Side-chain substitutions in a minibinder against an addiction module antitoxin

The site on this addiction module antitoxin from Pseudomonadota poses a problem of mixed chemistry. Its helices display leucine, methionine and proline beside aspartates, glutamates and arginines, so a binder must cover nonpolar surface while accommodating nearby charges. All structures and binding effects reported here are computed, and none is measured.

Target sequence: MTLSLHWHPKAHEDRAAIMDYIGRDDPLAALELDERLEERAAALPARAELYRQGRVAGTRELVVAPNYVLVYRIRPADNLVEILRVLHARRQWP

The starting design, a 66-residue minibinder and the first lead: MLSIEEILERIYENKPFSRSALVRSLGQSPETREQVVRLVAKRIARLFPDLADSAVEIAEEFLRQQ

Computed backbone of the complex, before any changes:
Amino acid sequence: MTLSLHWHPKAHEDRAAIMDYIGRDDPLAALELDERLEERAAALPARAELYRQGRVAGTRELVVAPNYVLVYRIRPADNLVEILRVLHARRQWP
Amino acid sequence: MLSIEEILERIYENKPFSRSALVRSLGQSPETREQVVRLVAKRIARLFPDLADSAVEIAEEFLRQQ
């Protein structure tokens, strides 16, 4: 049984902001980071319970790169992993 | 079998920034183009595993249309 993956609209906004910030000066680096985010996110349903509990109750955190974290939750009743946010410099969360 | 248009839809759905960054990257240098081809091919192979052996050729065709 494989969980489905869903990106919350706010997480897409986070991705867009990060890609815009990086891509102004280095569009290839922006593409590389976005592909890493997709890759790690795509693998997440198979490993959703392996990553640490997040700072916010009911969430978990997956480090994608040294300065980038996916915040997600598992919704077992919906058979779903939901990515809530993409954070740069995780210290500012919540 | 999915068409090139359907592959494009799946790759860039809800990611307008990624398309902009891709276009800007293609204009930088021939070396950068090769790296962009490999990144797009990687995503194709992940989203469409049965196309993995053709992913580079599909990525090149997709990028030609950009």

Each trial modifies the current lead and is compared with it. Substituted residues belong to the binder, and the residues they contact belong to the target.

Trial 1 changes glutamine 35 to histidine, leucine 39 to valine and arginine 46 to lysine, all in helix 3. Gln35 rests on Leu28, Leu39 on Leu31, Glu32 and Glu35, and Arg46 pairs with Glu35 and touches Glu38. The predicted result is a setback. No reliable pose emerges, and the loss cannot be assigned to one substitution.

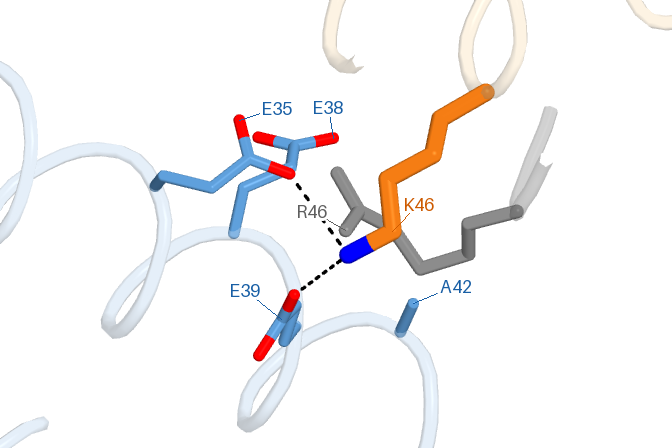
Arginine 46 to lysine near target Glu35, Glu38, Glu39 and Ala42, with the old side chain gray, the new one orange and the target blue. Each close-up shows one of several predicted models, with close polar atoms joined by dashes; the text counts only contacts that most of the models share.

Trial 2 changes leucine 39 to phenylalanine, arginine 43 to leucine and arginine 46 to phenylalanine. Leu39 covers Leu31, Arg43 forms salt bridges with Asp34 and Glu35, and Arg46 pairs with Glu35. Together these yield a looser predicted binder. Its placement is uncertain, but removing positive charge opposite acidic residues is a plausible cause.

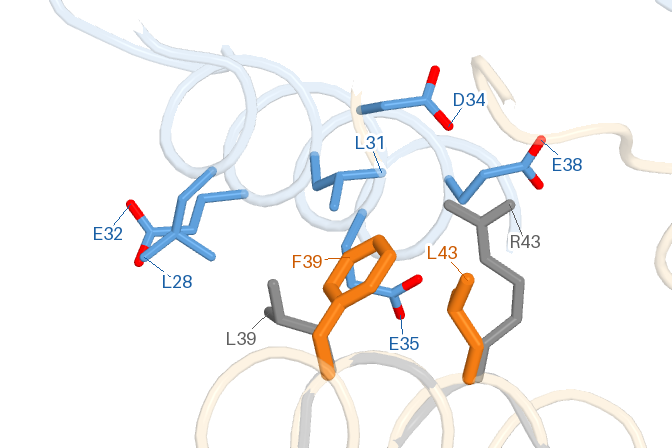
Leucine 39 to phenylalanine and arginine 43 to leucine, overlaid on the earlier pose near target Leu31, Asp34 and Glu35.

Trial 3 changes leucine 22 to tyrosine in helix 2, where the leucine contacts Leu31. The substitution is predicted to enhance affinity and enters the lead. The tyrosine reaches Met19, Pro27 and Leu31 and hydrogen-bonds to the Pro27 backbone, probably suiting a nonpolar patch with an accessible backbone partner. The binder also shifts, bringing its Val23 onto Leu31 and losing backbone hydrogen bonds made by its Arg24 and Ser25.

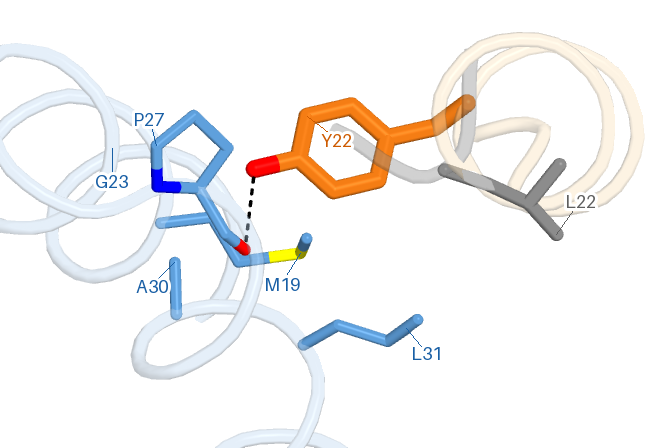
Leucine 22 to tyrosine among target Met19, Gly23, Pro27, Ala30 and Leu31.

Trial 4 changes arginine 46 to phenylalanine alone. The arginine now pairs with Glu35 and Glu38 and lies against Glu39. The variant shows a large loss of predicted affinity. It has no dependable pose, presumably because an uncharged ring cannot replace salt bridges to clustered glutamates.

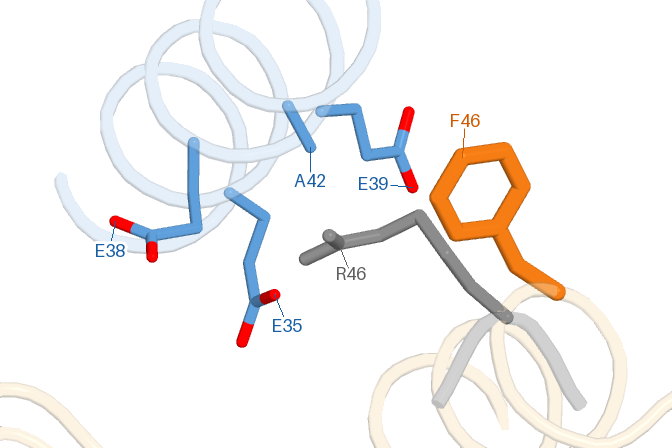
Arginine 46 to phenylalanine beside target Glu35, Glu38, Glu39 and Ala42.

Trial 5 changes leucine 26 to tyrosine in helix 2, where the leucine sits against Pro27, Leu28 and Leu31. Predicted affinity falls sharply. The complex cannot be modelled with confidence, and the ring may be too bulky for this space.

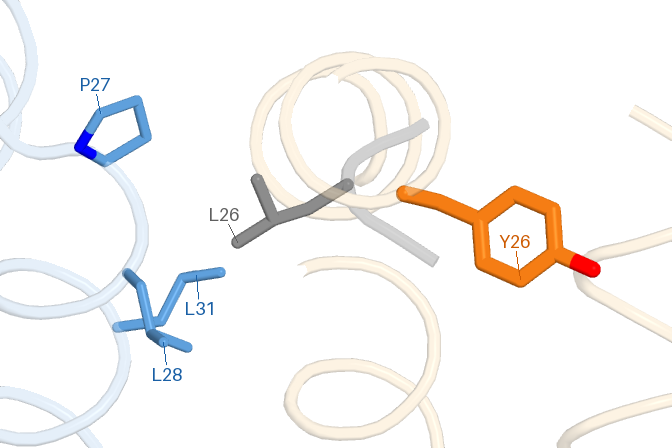
Leucine 26 to tyrosine beside target Pro27, Leu28 and Leu31.

Trial 6 changes serine 18 to proline and arginine 19 to methionine, early in helix 2. Ser18 has no persistent contact, while Arg19 pairs with Asp34 and Glu38 but lies near the like-charged Arg15. The pair is a predicted improvement and is carried forward. The proline makes no lasting contact, the methionine meets target Met19 and Leu31, and binder Lys15 gains salt bridges to Asp34 and Glu35. Added nonpolar burial may help, although neither substitution is tested alone.

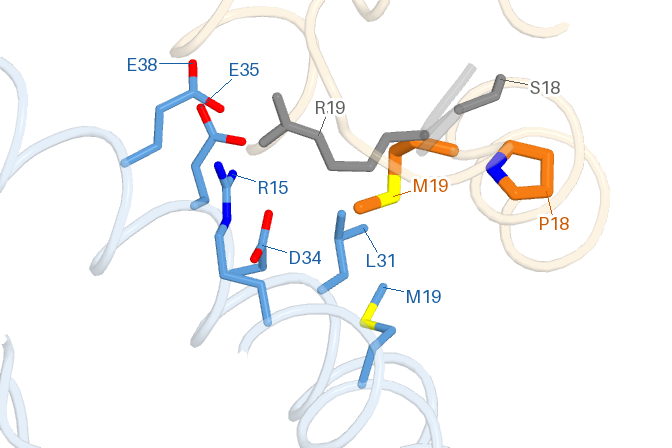
Arginine 19 to methionine and serine 18 to proline near target Arg15, Met19, Leu31 and Asp34.

Trial 7 changes proline 16 to asparagine and phenylalanine 17 to arginine, in the loop before helix 2. Pro16 touches His12 and Arg15, and Phe17 covers Arg15, Ala16, Met19 and Asp34. The resulting binder is expected to be much looser. The asparagine hydrogen-bonds to the His12 backbone and the arginine pairs with Asp20, but these gains apparently fail to offset the lost packing and the lost salt bridges of binder Lys15.

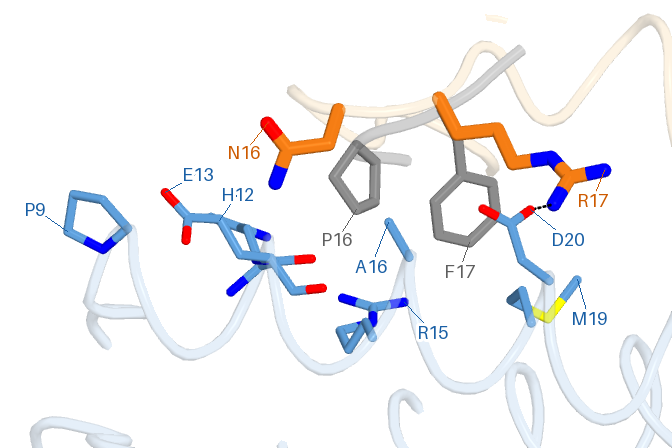
Phenylalanine 17 to arginine and proline 16 to asparagine near target His12, Arg15, Met19 and Asp20.

Trial 8 changes tyrosine 12 to histidine, leucine 26 to alanine and glutamine 35 to leucine. Tyr12, in helix 1, grazes Glu35, Leu26 contacts Pro27 and Leu28, and Gln35 touches Leu28 and hydrogen-bonds to Glu32. The combination strongly reduces predicted affinity. In a shifted pose, the new leucine reaches Leu28 and Leu31, while the histidine and alanine hold no contact. Lost packing at position 26 is one possible cause.

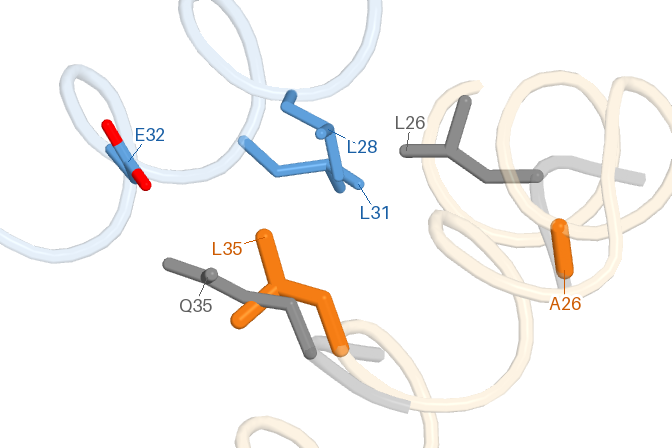
Glutamine 35 to leucine and leucine 26 to alanine near target Leu28, Leu31 and Glu32, with the old binder superposed on the new pose.

Trial 9 changes glutamine 35 to aspartate, at the position contacting Leu28 and Glu32. The prediction is parity, and the lead is unchanged. The aspartate keeps the Leu28 contact without the hydrogen bond to Glu32, suggesting that this bond contributes little.

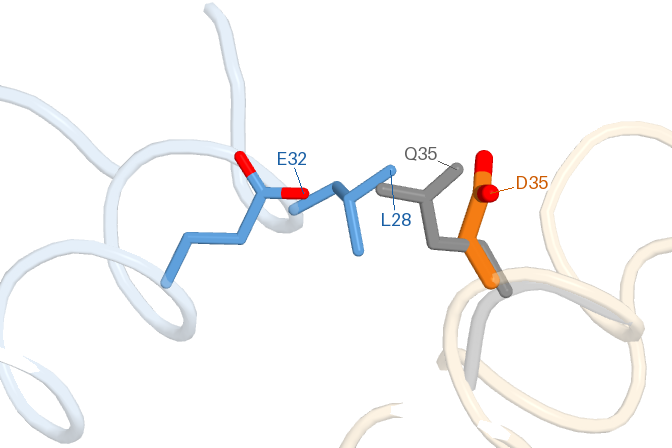
Glutamine 35 to aspartate beside target Leu28 and Glu32.

Trial 10 changes arginine 46 to leucine, where the arginine pairs with Glu35, Glu38 and Glu39. Predicted affinity drops steeply. The leucine finds no stable partner, consistent with a need for reach and positive charge here.

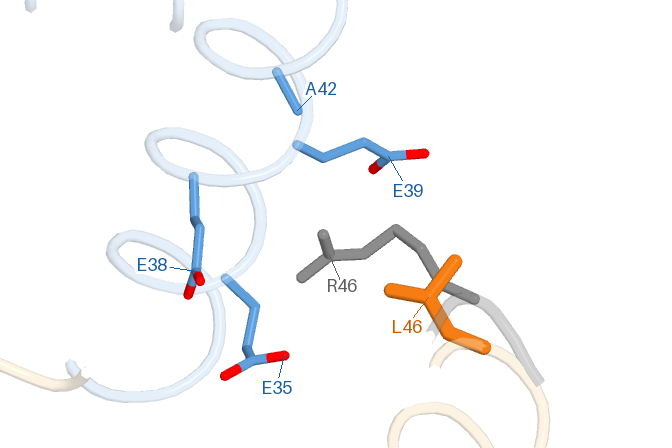
Arginine 46 to leucine opposite target Glu35, Glu38, Glu39 and Ala42.

Trial 11 changes lysine 15 to isoleucine, phenylalanine 17 to tryptophan and leucine 63 to valine. Lys15, in the loop, pairs with Asp34, Glu35 and Glu38 close to Arg15. Phe17 covers Arg15, Ala16, Met19 and Asp34, and Leu63, in helix 4, has no regular contact. The set is a predicted improvement and becomes the current lead. Of the new residues only the tryptophan holds a contact, with Asp20, while binder Pro18 settles onto Ala16, Met19 and Asp20. This repacking, or relief of repulsion from Arg15, may outweigh the lost salt bridges, but the contributions are not separated.

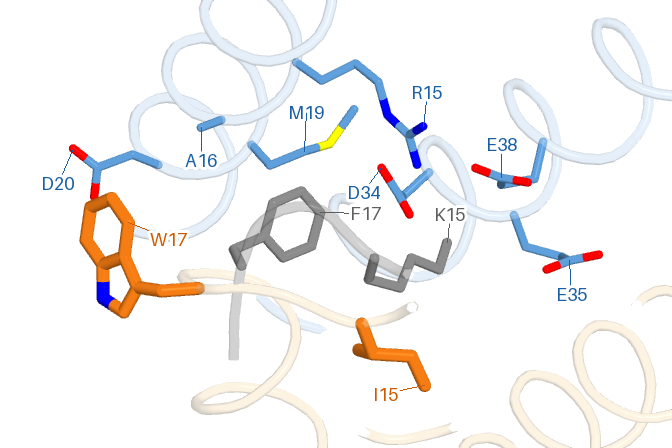
Phenylalanine 17 to tryptophan and lysine 15 to isoleucine near target Arg15, Asp20, Asp34 and Glu38.

Trial 12 changes leucine 26 to valine and arginine 46 to lysine. Leu26 contacts Pro27 and Leu28, while Arg46 pairs with Glu35 and lies along Glu38, Glu39 and Ala42. These yield a far looser predicted binder, with no credible pose. Both substitutions preserve chemical class but shorten the side chain, so fit may matter at either position.

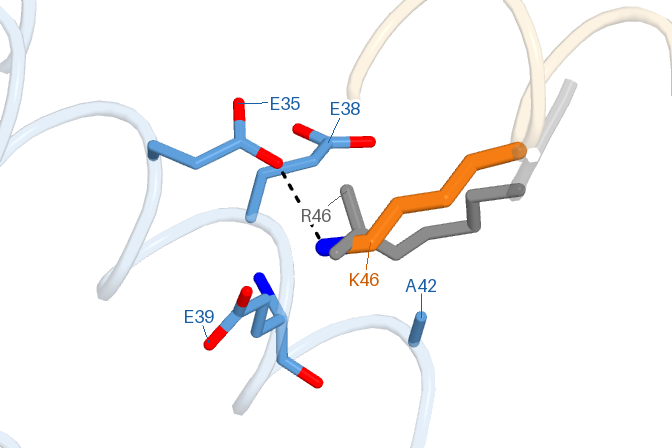
Arginine 46 to lysine facing target Glu35, Glu38, Glu39 and Ala42.

Trial 13 changes methionine 19 to isoleucine and tyrosine 22 to leucine. The methionine touches target Met19, Leu31 and Asp34. The tyrosine now hydrogen-bonds to the backbone of target Met19 and covers Gly23, Pro27, Ala30 and Leu31. The pair is computed to reduce affinity greatly. The isoleucine loses Leu31 and the leucine retains only Pro27, so poorer coverage of the nonpolar patch is the likely explanation.

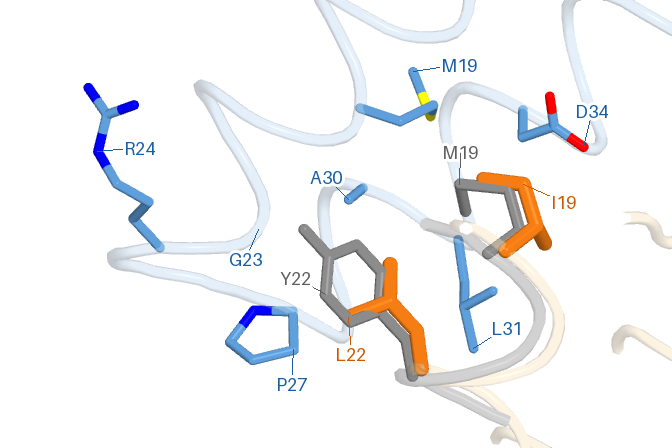
Tyrosine 22 to leucine and methionine 19 to isoleucine near target Met19, Pro27, Ala30 and Leu31.

Trial 14 changes arginine 10 to isoleucine in helix 1, where the arginine has no sustained target contact. The variant is predicted to match the lead and is not adopted. The isoleucine likewise stays off the target, which probably explains the tolerance.

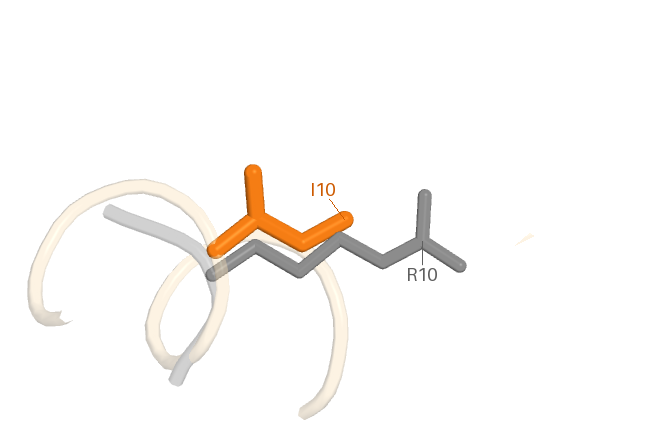
Arginine 10 to isoleucine, with no target residue near enough to draw.

Trial 15 changes arginine 46 to alanine, where the arginine pairs with Glu35 and contacts Glu38, Glu39 and Ala42. Predicted affinity falls. The alanine maintains none of these contacts, again pointing to the value of a long, charged side chain.

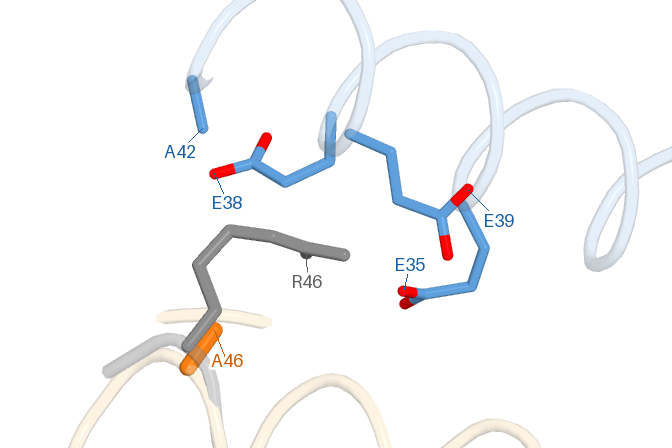
Arginine 46 to alanine across from target Glu35, Glu38, Glu39 and Ala42.

Trial 16 changes glutamine 35 to glutamate, leucine 39 to valine and arginine 43 to lysine. Gln35 contacts Leu28 and Glu32, Leu39 covers Leu31, Glu32 and Glu35, and Arg43 pairs with Asp34 and Glu35 near Arg15. The modelled effect is neutral, and the lead stands. The glutamate keeps Leu28 despite the like-charged Glu32 nearby, the valine keeps Leu31 and Glu35, and the lysine pairs with Glu35 and Glu38. Similar packing and charge pairing seem sufficient, although opposing effects could cancel.

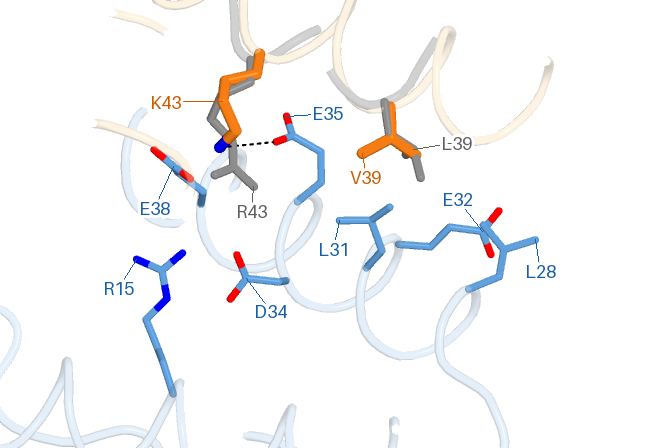
Arginine 43 to lysine and leucine 39 to valine near target Leu31, Asp34, Glu35 and Glu38.

Trial 17 changes tyrosine 12 to arginine in helix 1, where the tyrosine now has no consistent contact. This yields a tighter predicted binder and is retained. The arginine also holds no contact, so the contacts do not explain the gain. Longer-range attraction to the acidic site is one possibility.

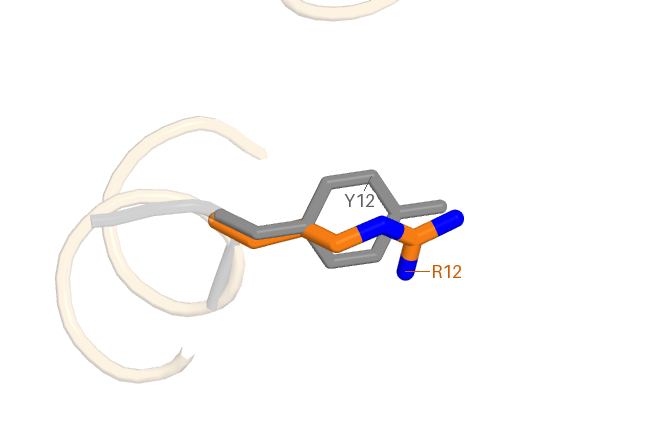
Tyrosine 12 to arginine, with no target residue close enough to show.

Trial 18 changes tyrosine 22 to leucine, glutamine 35 to lysine and arginine 46 to threonine. Tyr22 spans the patch from target Met19 to Leu31, Gln35 contacts Leu28 and Glu32, and Arg46 pairs with Glu35. The combination is predicted to reduce affinity severely and is discarded. The leucine keeps only Pro27 and Leu31, the lysine only Leu28, and the threonine just brushes Glu35, Glu38 and Ala42. Earlier single substitutions implicate positions 22 and 46.

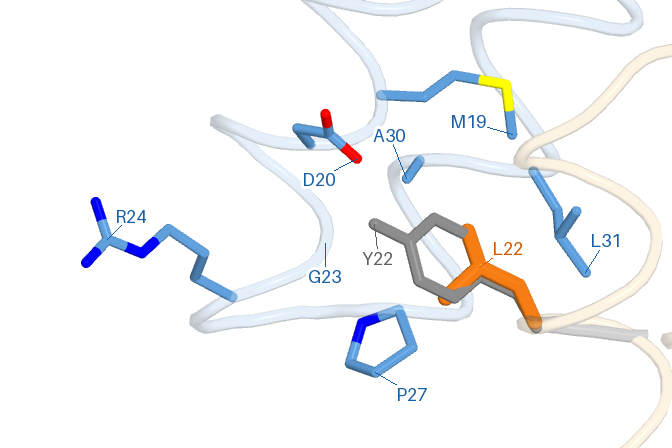
Tyrosine 22 to leucine near target Met19, Gly23, Pro27, Ala30 and Leu31.

The best design overall comes from trial 17. It carries Arg12, Ile15, Trp17, Pro18, Met19, Tyr22 and Val63, has a confidently modelled interface, and is predicted to bind far better than the starting design.

Final sequence: MLSIEEILERIRENIPWPMSAYVRSLGQSPETREQVVRLVAKRIARLFPDLADSAVEIAEEFVRQQ

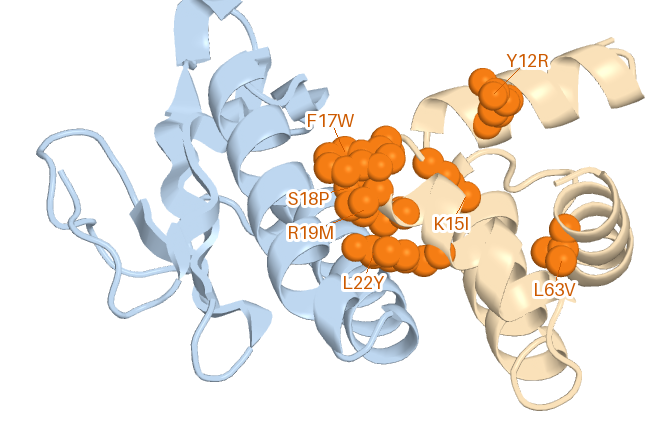
The final complex, with the target pale blue, the binder pale orange and side chains that differ from the start as orange spheres.

The predictions favor a binder that covers the target's nonpolar patch with helix 2 and meets its acidic residues with helix 3. On helix 2, they favor tyrosine at position 22, combining broad packing with a backbone hydrogen bond, and leucine at 26 against target Pro27 and Leu28. Binder Trp17, Pro18 and Met19 extend the packing over target Ala16, Met19, Asp20 and Leu31, though each is supported only in combination. On helix 3, arginine is preferred at 46, facing target Glu35, Glu38 and Glu39. Position 43 appears to suit either arginine or lysine, position 39 leucine or valine, and position 35 tolerates an acidic residue. Away from direct contact, arginine is favored over tyrosine at 12.

The predictions disfavor uncharged residues at binder position 46, tyrosine at 26 and a return to leucine at 22. Smaller residues at 26, lysine at 46, and asparagine at 16 with arginine at 17 also warrant caution, since they occur only in combinations that lose predicted affinity.